# Fitting a nanobody to a charged, helical patch on MoaD

How does a binder grip a surface where charged side chains crowd around a few greasy ones? Each polar group it covers loses water and needs a new partner, while each hydrophobic patch needs a close fit. That is the problem posed by this site of helices and loops on molybdenum cofactor biosynthesis protein MoaD.

The target: MKPTSHVTVVRLYASLRELAGEREIDVALPEGTTIRDPLNRLVELRPVLTERLLDQDGNIPRSVNVFVNGRDIRHLSGLDTPVMPNDEVTILPPAAGGGA

The starting nanobody: QVQLQESGGGLVQAGGSLRLSCAASGTDVSKVQSGWYRQAPGKEREFVAAINSRGTADYADSVKGRFTISRDNAKNTVYLQMNSLKPEDTAVYYCAVLRLDRRTGYYERYWGQGTQVTVSS

Modelled complex:
């Protein structure tokens, strides 16, 4: 059986949107993927996002907020949360508005 | 083992130019993300520029239009061309590579030792 893929739309907010210069990025993913894969693809596609998405160990820090269909992945399976066709992935940087 | 060695730093007057080099071994720069970072005394390290495996380059706003990142795949070397230098560009400049380990799904980050750039007024 040939591998299949789908396009997942990753929405970027706040400083991530400003750095990327785009509101949304289409990411082609293999079937049976998890949330880790689209995030790794973003770093590959747009190097400017690296310092906001990865810590020094190469992990997505807990301070980066990731949602699948409006649900925080920390309340799901974290980075192992499955991504299905037509899922909407949203990424927000740490809350640094007026407070710092 | 990945090793990165920066060179080309030095003292330059404001308005001048320098070209930094980062010679890599233990990894293929054409297959990883390579970047330049800098740290001034008393400040946190900050992103300067990066180039991905496909050749797409990104820059910090403070250096856009003045700095250019590039690579020479045959020499396995990454460069930073720094033009129109300002005293605020004074810092230790670090080369870094970011390689995805496809077995674990984690990135691995490697740093060079740094090269000093000093811009006098």
């Amino acid at each position: 059986m040939k591998p299949t893929s789908h396009v997942t739309v990753v929405r970027l907010y706040a400083s991530l949107r400003e750095l990327a210069g785009e509101r949304e990025i289409d990411v082609a993913l293999p079937e049976g993927t998890t949330i880790r894969d689209p995030l790794n693809r973003l770093v590959e596609l747009r190097p400017v996002l690296t310092e906001r998405l990865l810590d020094q160990d190469g992990n997505i820090p807990r301070s980066v907020n990731v949602f699948v269909n409006g649900r925080d992945i920390r309340h799901l399976s974290g980075l192992d949360t499955p991504v299905m066709p037509n899922d909407e992935v949203t990424i927000l940087p740490p809350a640094a508005g007026g407070g710092a | 083992q990945v090793q990165l060695q920066e060179s080309g730093g030095g003292l330059v007057q404001a308005g001048g130019s320098l070209r930094l080099s980062c010679a890599a071994s233990g990894t293929d720069v054409s297959k990883v993300q390579s970047g330049w970072y800098r740290q001034a005394p008393g400040k946190e390290r900050e992103f300067v520029a990066a180039i991905n495996s496909r050749g797409t380059a990104d820059y910090a706003d403070s250096v856009k239009g003045r700095f250019t990142i590039s690579r020479d795949n045959a020499k396995n070397t990454v460069y930073l061309q720094m033009n129109s230098l300002k005293p605020e560009d004074t810092a230790v400049y670090y080369c870094a590579v970011l390689r995805l380990d496809r077995r674990t799904g984690y990135y691995e980050r490697y740093w060079g030792q740094g090269t000093q750039v000093t811009v006098s007024s």

All structures and binding outcomes here come from computer models of the complex, and none is measured. Nanobody numbering runs sequentially along the chain.

At the start, the binder's CDR1 and CDR2 loops meet target residues V43 to T50, its CDR3 reaches from R36 to N59, and its framework contacts V48 and E51. Each step alters the parent sequence, meaning the best design so far.

## 1. T56L in CDR2

For predicted binding, is T56L an upgrade or a downgrade? Neither; a sideways move. Threonine grazes target P47, and leucine only brushes L45, R46 and P47. The larger side chain seems to find little to bury itself against, and the parent stays.

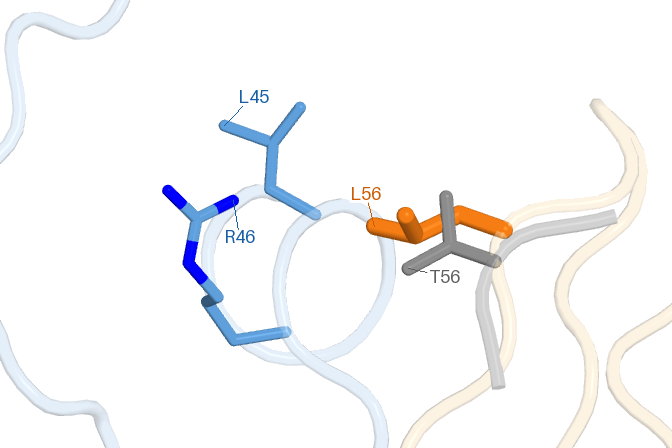
T56L near target L45 and R46, with the old side chain gray, the new one orange and target residues blue. These views use one predicted model apiece and draw its polar contacts as dashes; the text goes by what most predictions agree on, which may be fewer bonds.

## 2. L98F and L100S in CDR3

Is predicted binding gained or reduced with L98F and L100S? Sharply reduced. In the parent, binder L98 rests on target L54, while L100 skims N40 and E44. The variant has no reliable placement. A bulkier ring may crowd the leucine contact, or serine may offer too little cover.

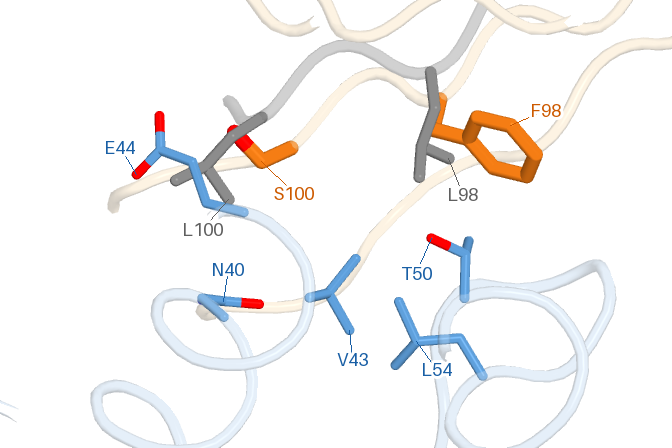
L98F and L100S with target N40, V43, E44, T50 and L54.

## 3. R99Q and Y107F in CDR3

With R99Q and Y107F, is modelled binding tightened or loosened? Tightened, by the look of it, and both carry forward. Position 99 has no lasting target contact either way. Losing the hydroxyl at 107 costs a hydrogen bond to the target's N40 backbone, but phenylalanine keeps the packing on N40, V43 and L54, adds E44 and G58, and bonds backbone to backbone with G58.

Binder N52 and G105 also gain hydrogen bonds, to the target's L45 backbone and R36 respectively. The ring may seat better, though R99Q could share the credit.

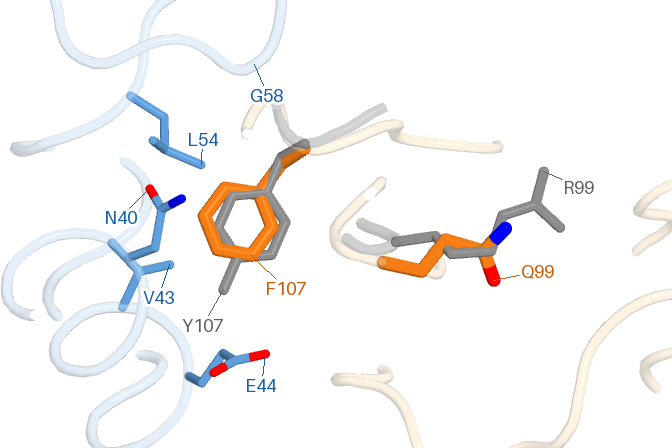
Y107F and R99Q with target N40, V43, E44, L54 and G58.

## 4. Q33N in CDR1, E108I in CDR3

Are Q33N and E108I a predicted upgrade or downgrade? A large downgrade, with no dependable docking. Binder Q33 hydrogen-bonds to the target's V43 backbone and T50 and lies against P47, while E108 holds no steady contact. Shortening the amide could disturb those bonds, but the pair leaves the cause open.

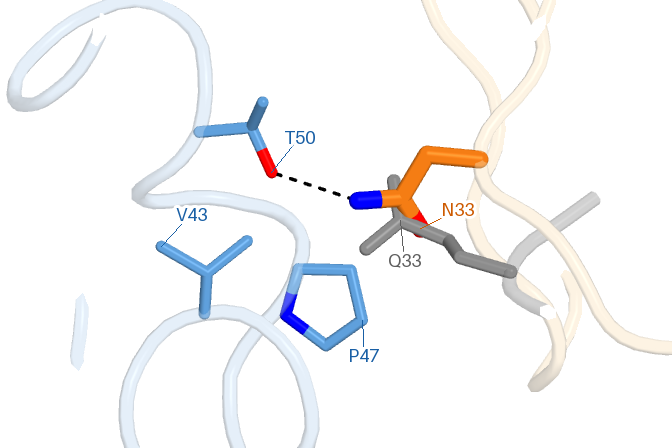
Q33N beside target V43, P47 and T50.

## 5. G105T and F107G in CDR3

Do G105T and F107G gain or reduce computed binding? They reduce it greatly, leaving the complex uncertain. The backbone of binder G105 bonds to target R36 and N40, and branched threonine may strain that arrangement. Glycine at 107 also deletes the ring covering target V43 and L54.

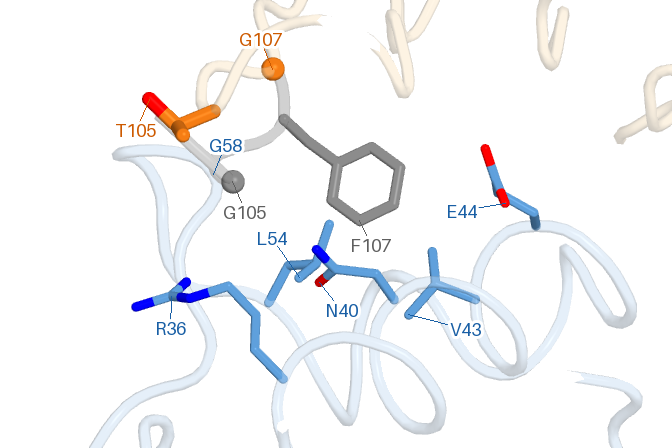
F107G and G105T overlaid on the parent's pose, with target R36, N40, V43 and L54.

## 6. Q33I in CDR1

Does Q33I tighten or loosen predicted binding? It appears to loosen it drastically, and no convincing pose emerges. Isoleucine cannot replace glutamine's hydrogen bonds to the target's V43 backbone and T50. This lone substitution suggests that the spot needs a polar partner.

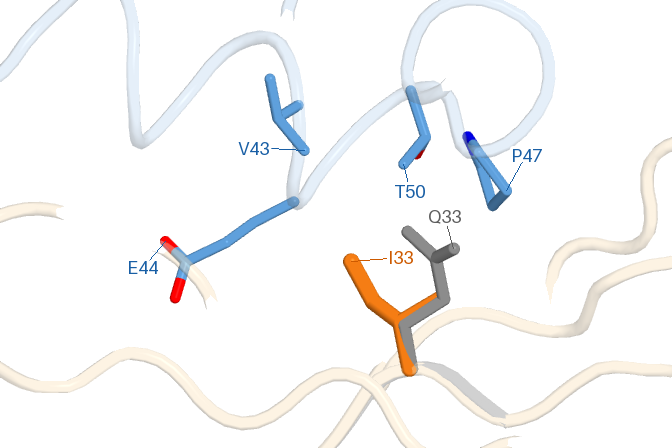
Q33I overlaid on the parent's pose, with target V43, E44, P47 and T50.

## 7. K31E in CDR1, R54G in CDR2

In the model, are K31E and R54G an upgrade or a downgrade? An upgrade, and both join the parent sequence. Binder R54 sits near the like charge of target R41, so glycine plausibly relieves repulsion. Neither new residue holds a target contact, and binder Y106 loses its packing on target R36. Both substitutions make the binder less positive, and their effects cannot be separated.

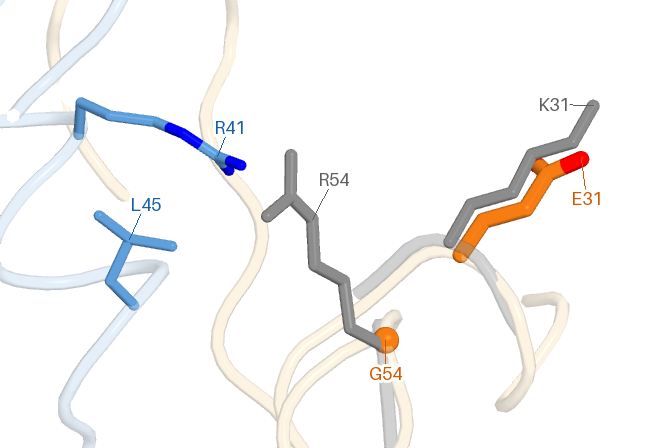
R54G and K31E with target R41 and L45.

## 8. Q33W in CDR1, G105E in CDR3

Is expected binding gained or reduced with Q33W and G105E? Heavily reduced, with no trustworthy complex. Tryptophan may be too large for glutamine's place among target V43, P47 and T50. Glutamate adds bulk and charge where binder G105's backbone bonds to target N40.

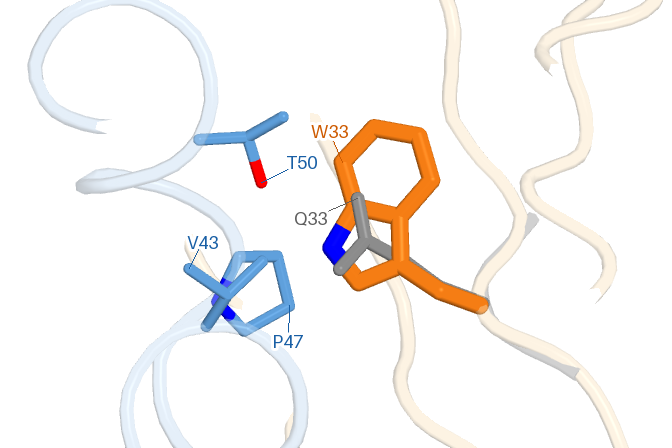
Q33W overlaid on the parent's pose, with target V43, P47 and T50.

## 9. Q33N in CDR1

With Q33N alone, is predicted binding tightened or loosened? Tightened, it seems, and N33 is kept. The shorter amide gives up target T50 but bonds to the backbones of both V43 and E44, packing against E44 and P47. Binder N52 loses its own bond to that E44 backbone. Asparagine appears well sized for these exposed backbone groups, so shortening alone does not explain step 4.

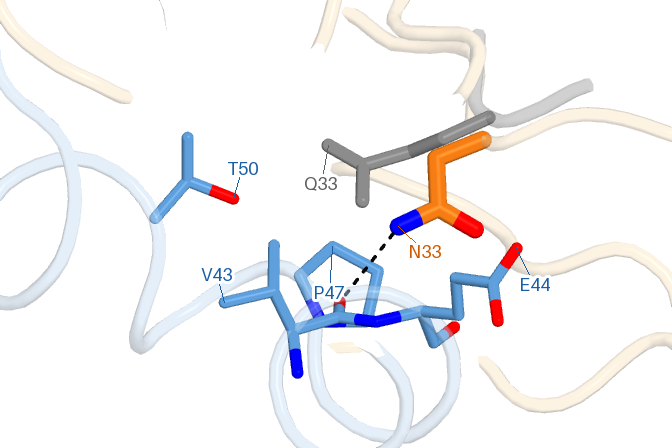
Q33N with target V43, E44, P47 and T50.

## 10. D58T in CDR2

Is D58T an upgrade or a downgrade for modelled binding? A severe downgrade, with no settled pose. Binder D58 forms a salt bridge with target R46, bonds to the V48 backbone and packs along R46 to V48. Neutral threonine cannot supply the charge pairing, which probably anchors this side.

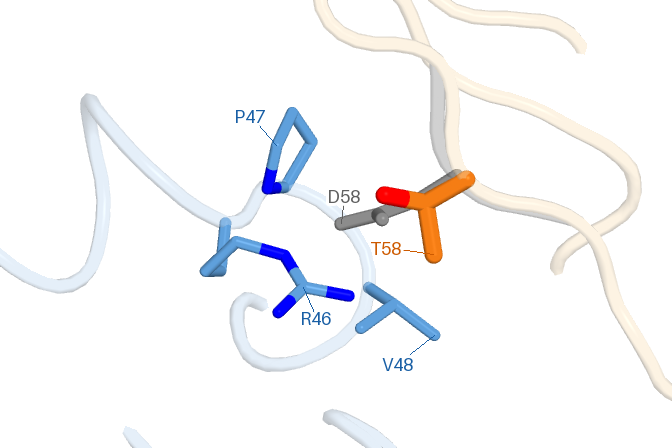
D58T overlaid on the parent's pose, with target R46, P47 and V48.

## 11. N33W in CDR1, F107Y in CDR3

Is computed binding gained or reduced with N33W and F107Y? Much reduced, and the placement becomes doubtful. Tryptophan removes the amide that bonds to the target's V43 and E44 backbones. Tyrosine restores a hydroxyl to the ring lying on target V43 and L54. Since the starting design accommodates Y107, tryptophan is the likelier culprit.

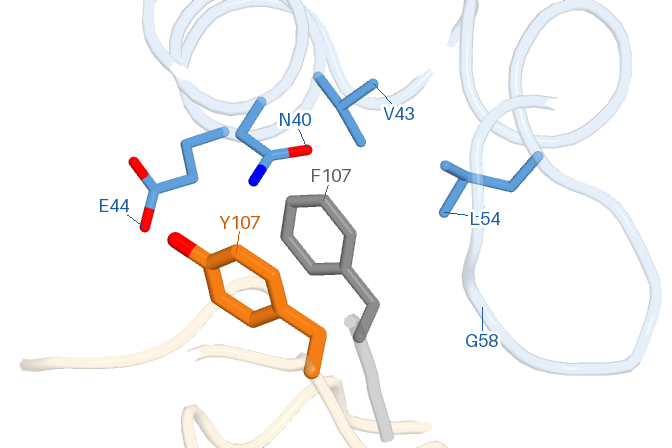
F107Y overlaid on the parent's pose, with target N40, V43, E44, L54 and G58.

## 12. E108I in CDR3

Does E108I tighten or loosen expected binding? It looks tighter, and I108 enters the parent sequence. Neither side chain holds a target contact, so the contacts offer no explanation. The parent now carries both substitutions from step 4, this time alongside E31 and G54, which suggests that their effect depends on the surrounding sequence.

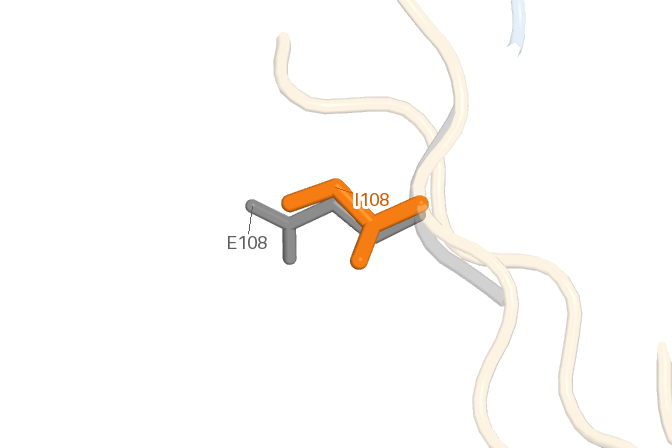
E108I, with no target residue close enough to draw.

## 13. N52L in CDR2, R102Y in CDR3

Are N52L and R102Y an upgrade or a downgrade in the prediction? A steep downgrade, without a credible docked structure. Binder N52 bonds to the target's L45 backbone and touches P47, while R102 forms a salt bridge with target E44. Leucine cannot make that bond, nor tyrosine that bridge, and either loss could matter.

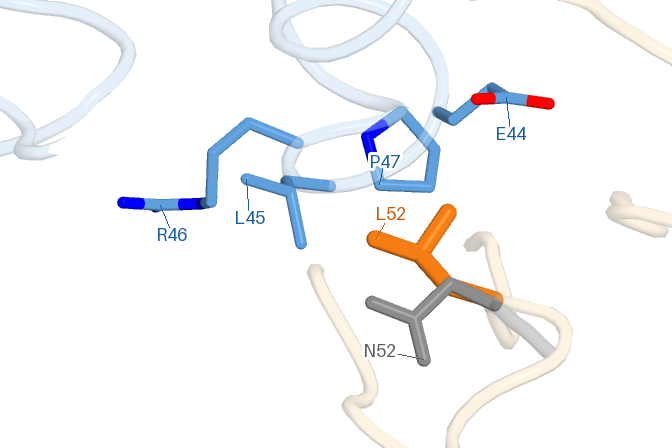
N52L overlaid on the parent's pose, with target E44, L45, R46 and P47.

## 14. N33D in CDR1, G105N in CDR3

Is modelled binding gained or reduced with N33D and G105N? Strongly reduced, and the pose is unresolved. Aspartate has asparagine's shape but cannot donate hydrogen bonds to the target's V43 and E44 carbonyls, and it brings negative charge near E44. Replacing binder G105 may also upset its backbone bonds to target R36 and N40.

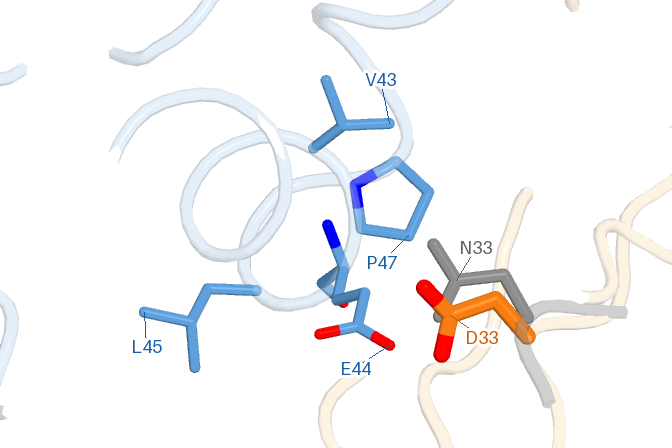
N33D overlaid on the parent's pose, with target V43, E44, L45 and P47.

## 15. L100Y in CDR3

With L100Y, is predicted binding tightened or loosened? Loosened considerably, by the look of it. Tyrosine keeps leucine's packing on target N40 and adds a hydrogen bond to it. However, binder N33, F47 and D58 all lose their packing on target P47. The larger ring may shift the whole binder, buying a local bond at the expense of the wider fit.

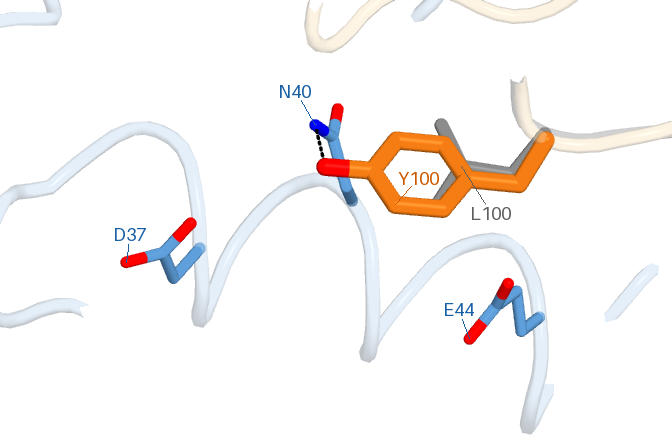
L100Y with target D37, N40 and E44.

## 16. N33S in CDR1, L100T in CDR3

For computed binding, are N33S and L100T an upgrade or a downgrade? A major downgrade, with no firm placement. Serine may be too short to bridge the target's V43 and E44 backbones, and threonine offers less surface than leucine to target N40.

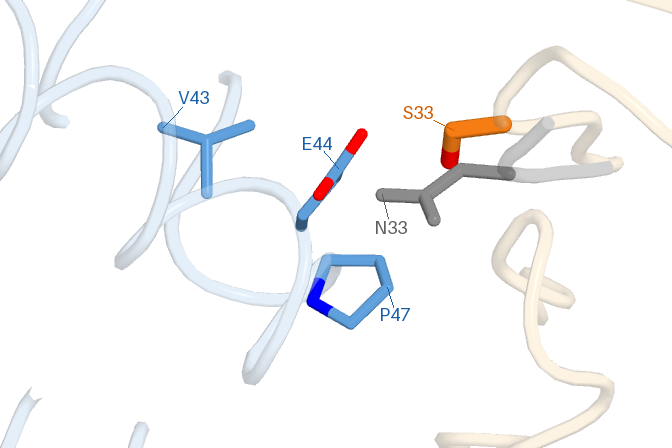
N33S beside target V43, E44 and P47.

## 17. N52K in CDR2, G105Y in CDR3

Do N52K and G105Y gain or reduce predicted binding? They reduce it sharply, and the docking is unreliable. Lysine replaces a compact partner for the target's L45 backbone with a long cation near target R46. Tyrosine may crowd the close approach of binder position 105 to target R36 and N40.

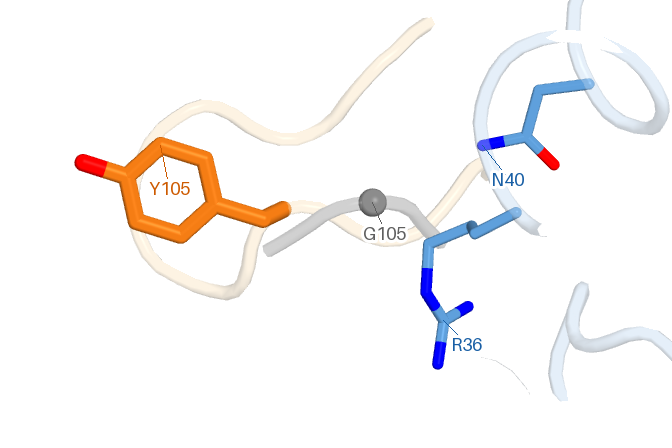
G105Y overlaid on the parent's pose, with target R36 and N40.

## 18. N33Y in CDR1, D58Y in CDR2

With N33Y and D58Y, is modelled binding tightened or loosened? Apparently far looser, with no clear pose. Large rings replace both the amide bonded to the target's V43 and E44 backbones and the acid paired with R46. Step 10 suggests that losing the acid could be enough.

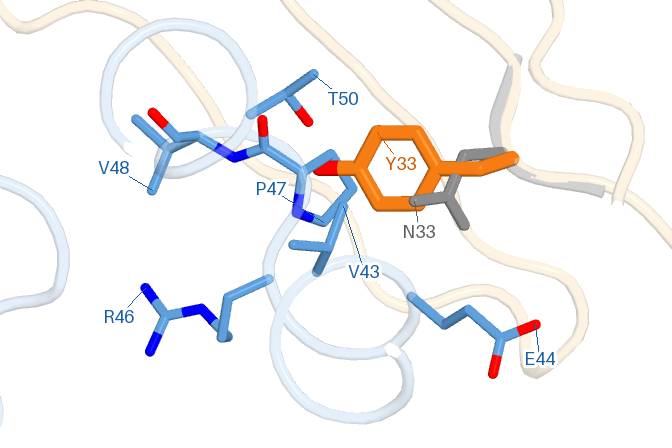
N33Y overlaid on the parent's pose, with target V43, E44, R46 and P47.

## 19. N33I in CDR1, Y106M in CDR3

Are N33I and Y106M a predicted upgrade or downgrade? A large downgrade. Isoleucine packs on target V43, E44 and P47 but loses the backbone hydrogen bonds, although binder N52 regains one to E44. Methionine keeps tyrosine's contact with target N59 and loses G58.

Elsewhere, binder F47 leaves target P47, G105 loses its bond to R36, and R109 loses its bond to the D55 backbone. As in step 6, packing at position 33 seems a poor replacement for hydrogen bonding, though methionine may contribute.

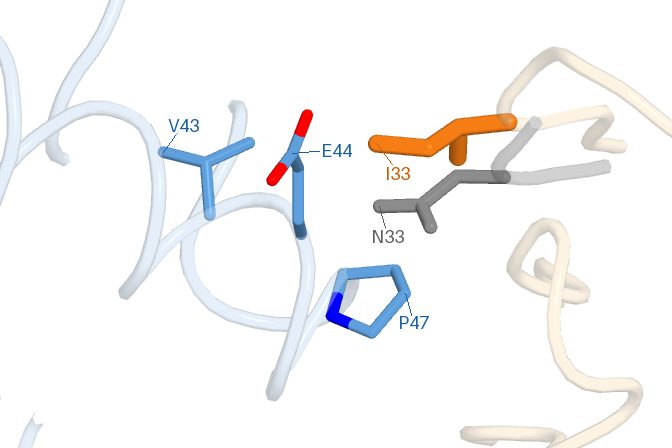
N33I with target V43, E44 and P47.

## What MoaD asks of a binder

The best design comes from step 12 and carries K31E, Q33N, R54G, R99Q, Y107F and E108I. Its interface is modelled with confidence, and its predicted binding is far better than the start's.

The final sequence: QVQLQESGGGLVQAGGSLRLSCAASGTDVSEVNSGWYRQAPGKEREFVAAINSGGTADYADSVKGRFTISRDNAKNTVYLQMNSLKPEDTAVYYCAVLQLDRRTGYFIRYWGQGTQVTVSS

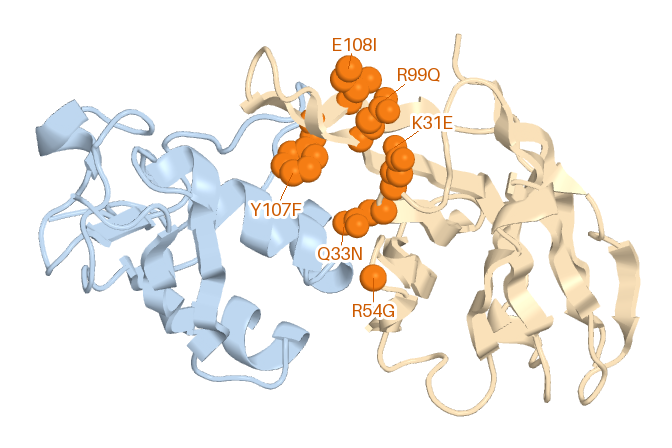
The final complex, with the target pale blue, the binder pale orange and side chains changed from the start as orange spheres.

The predictions favor compact amides facing the target's exposed backbone: binder N33 for V43 and E44 and, less certainly, N52 for L45. They favor complementary charge, most clearly binder D58 against target R46. The model also pairs binder R102 with target E44, and binder R109 and Y37 with target E51, though none of these is tested alone.

For packing, they favor binder F107 over target V43 and L54, with leucines at 98 and 100, and binder F47 and A50 against target P47. Glycine at binder 105 looks worth keeping, although it is only ever replaced alongside another residue.

The predictions argue against hydrophobic or bulky side chains at binder 33, removing the acid at 58 and, tentatively, positive charge near target R41. They also disfavor a large ring at binder 100, whose extra hydrogen bond comes with a poorer fit around target P47.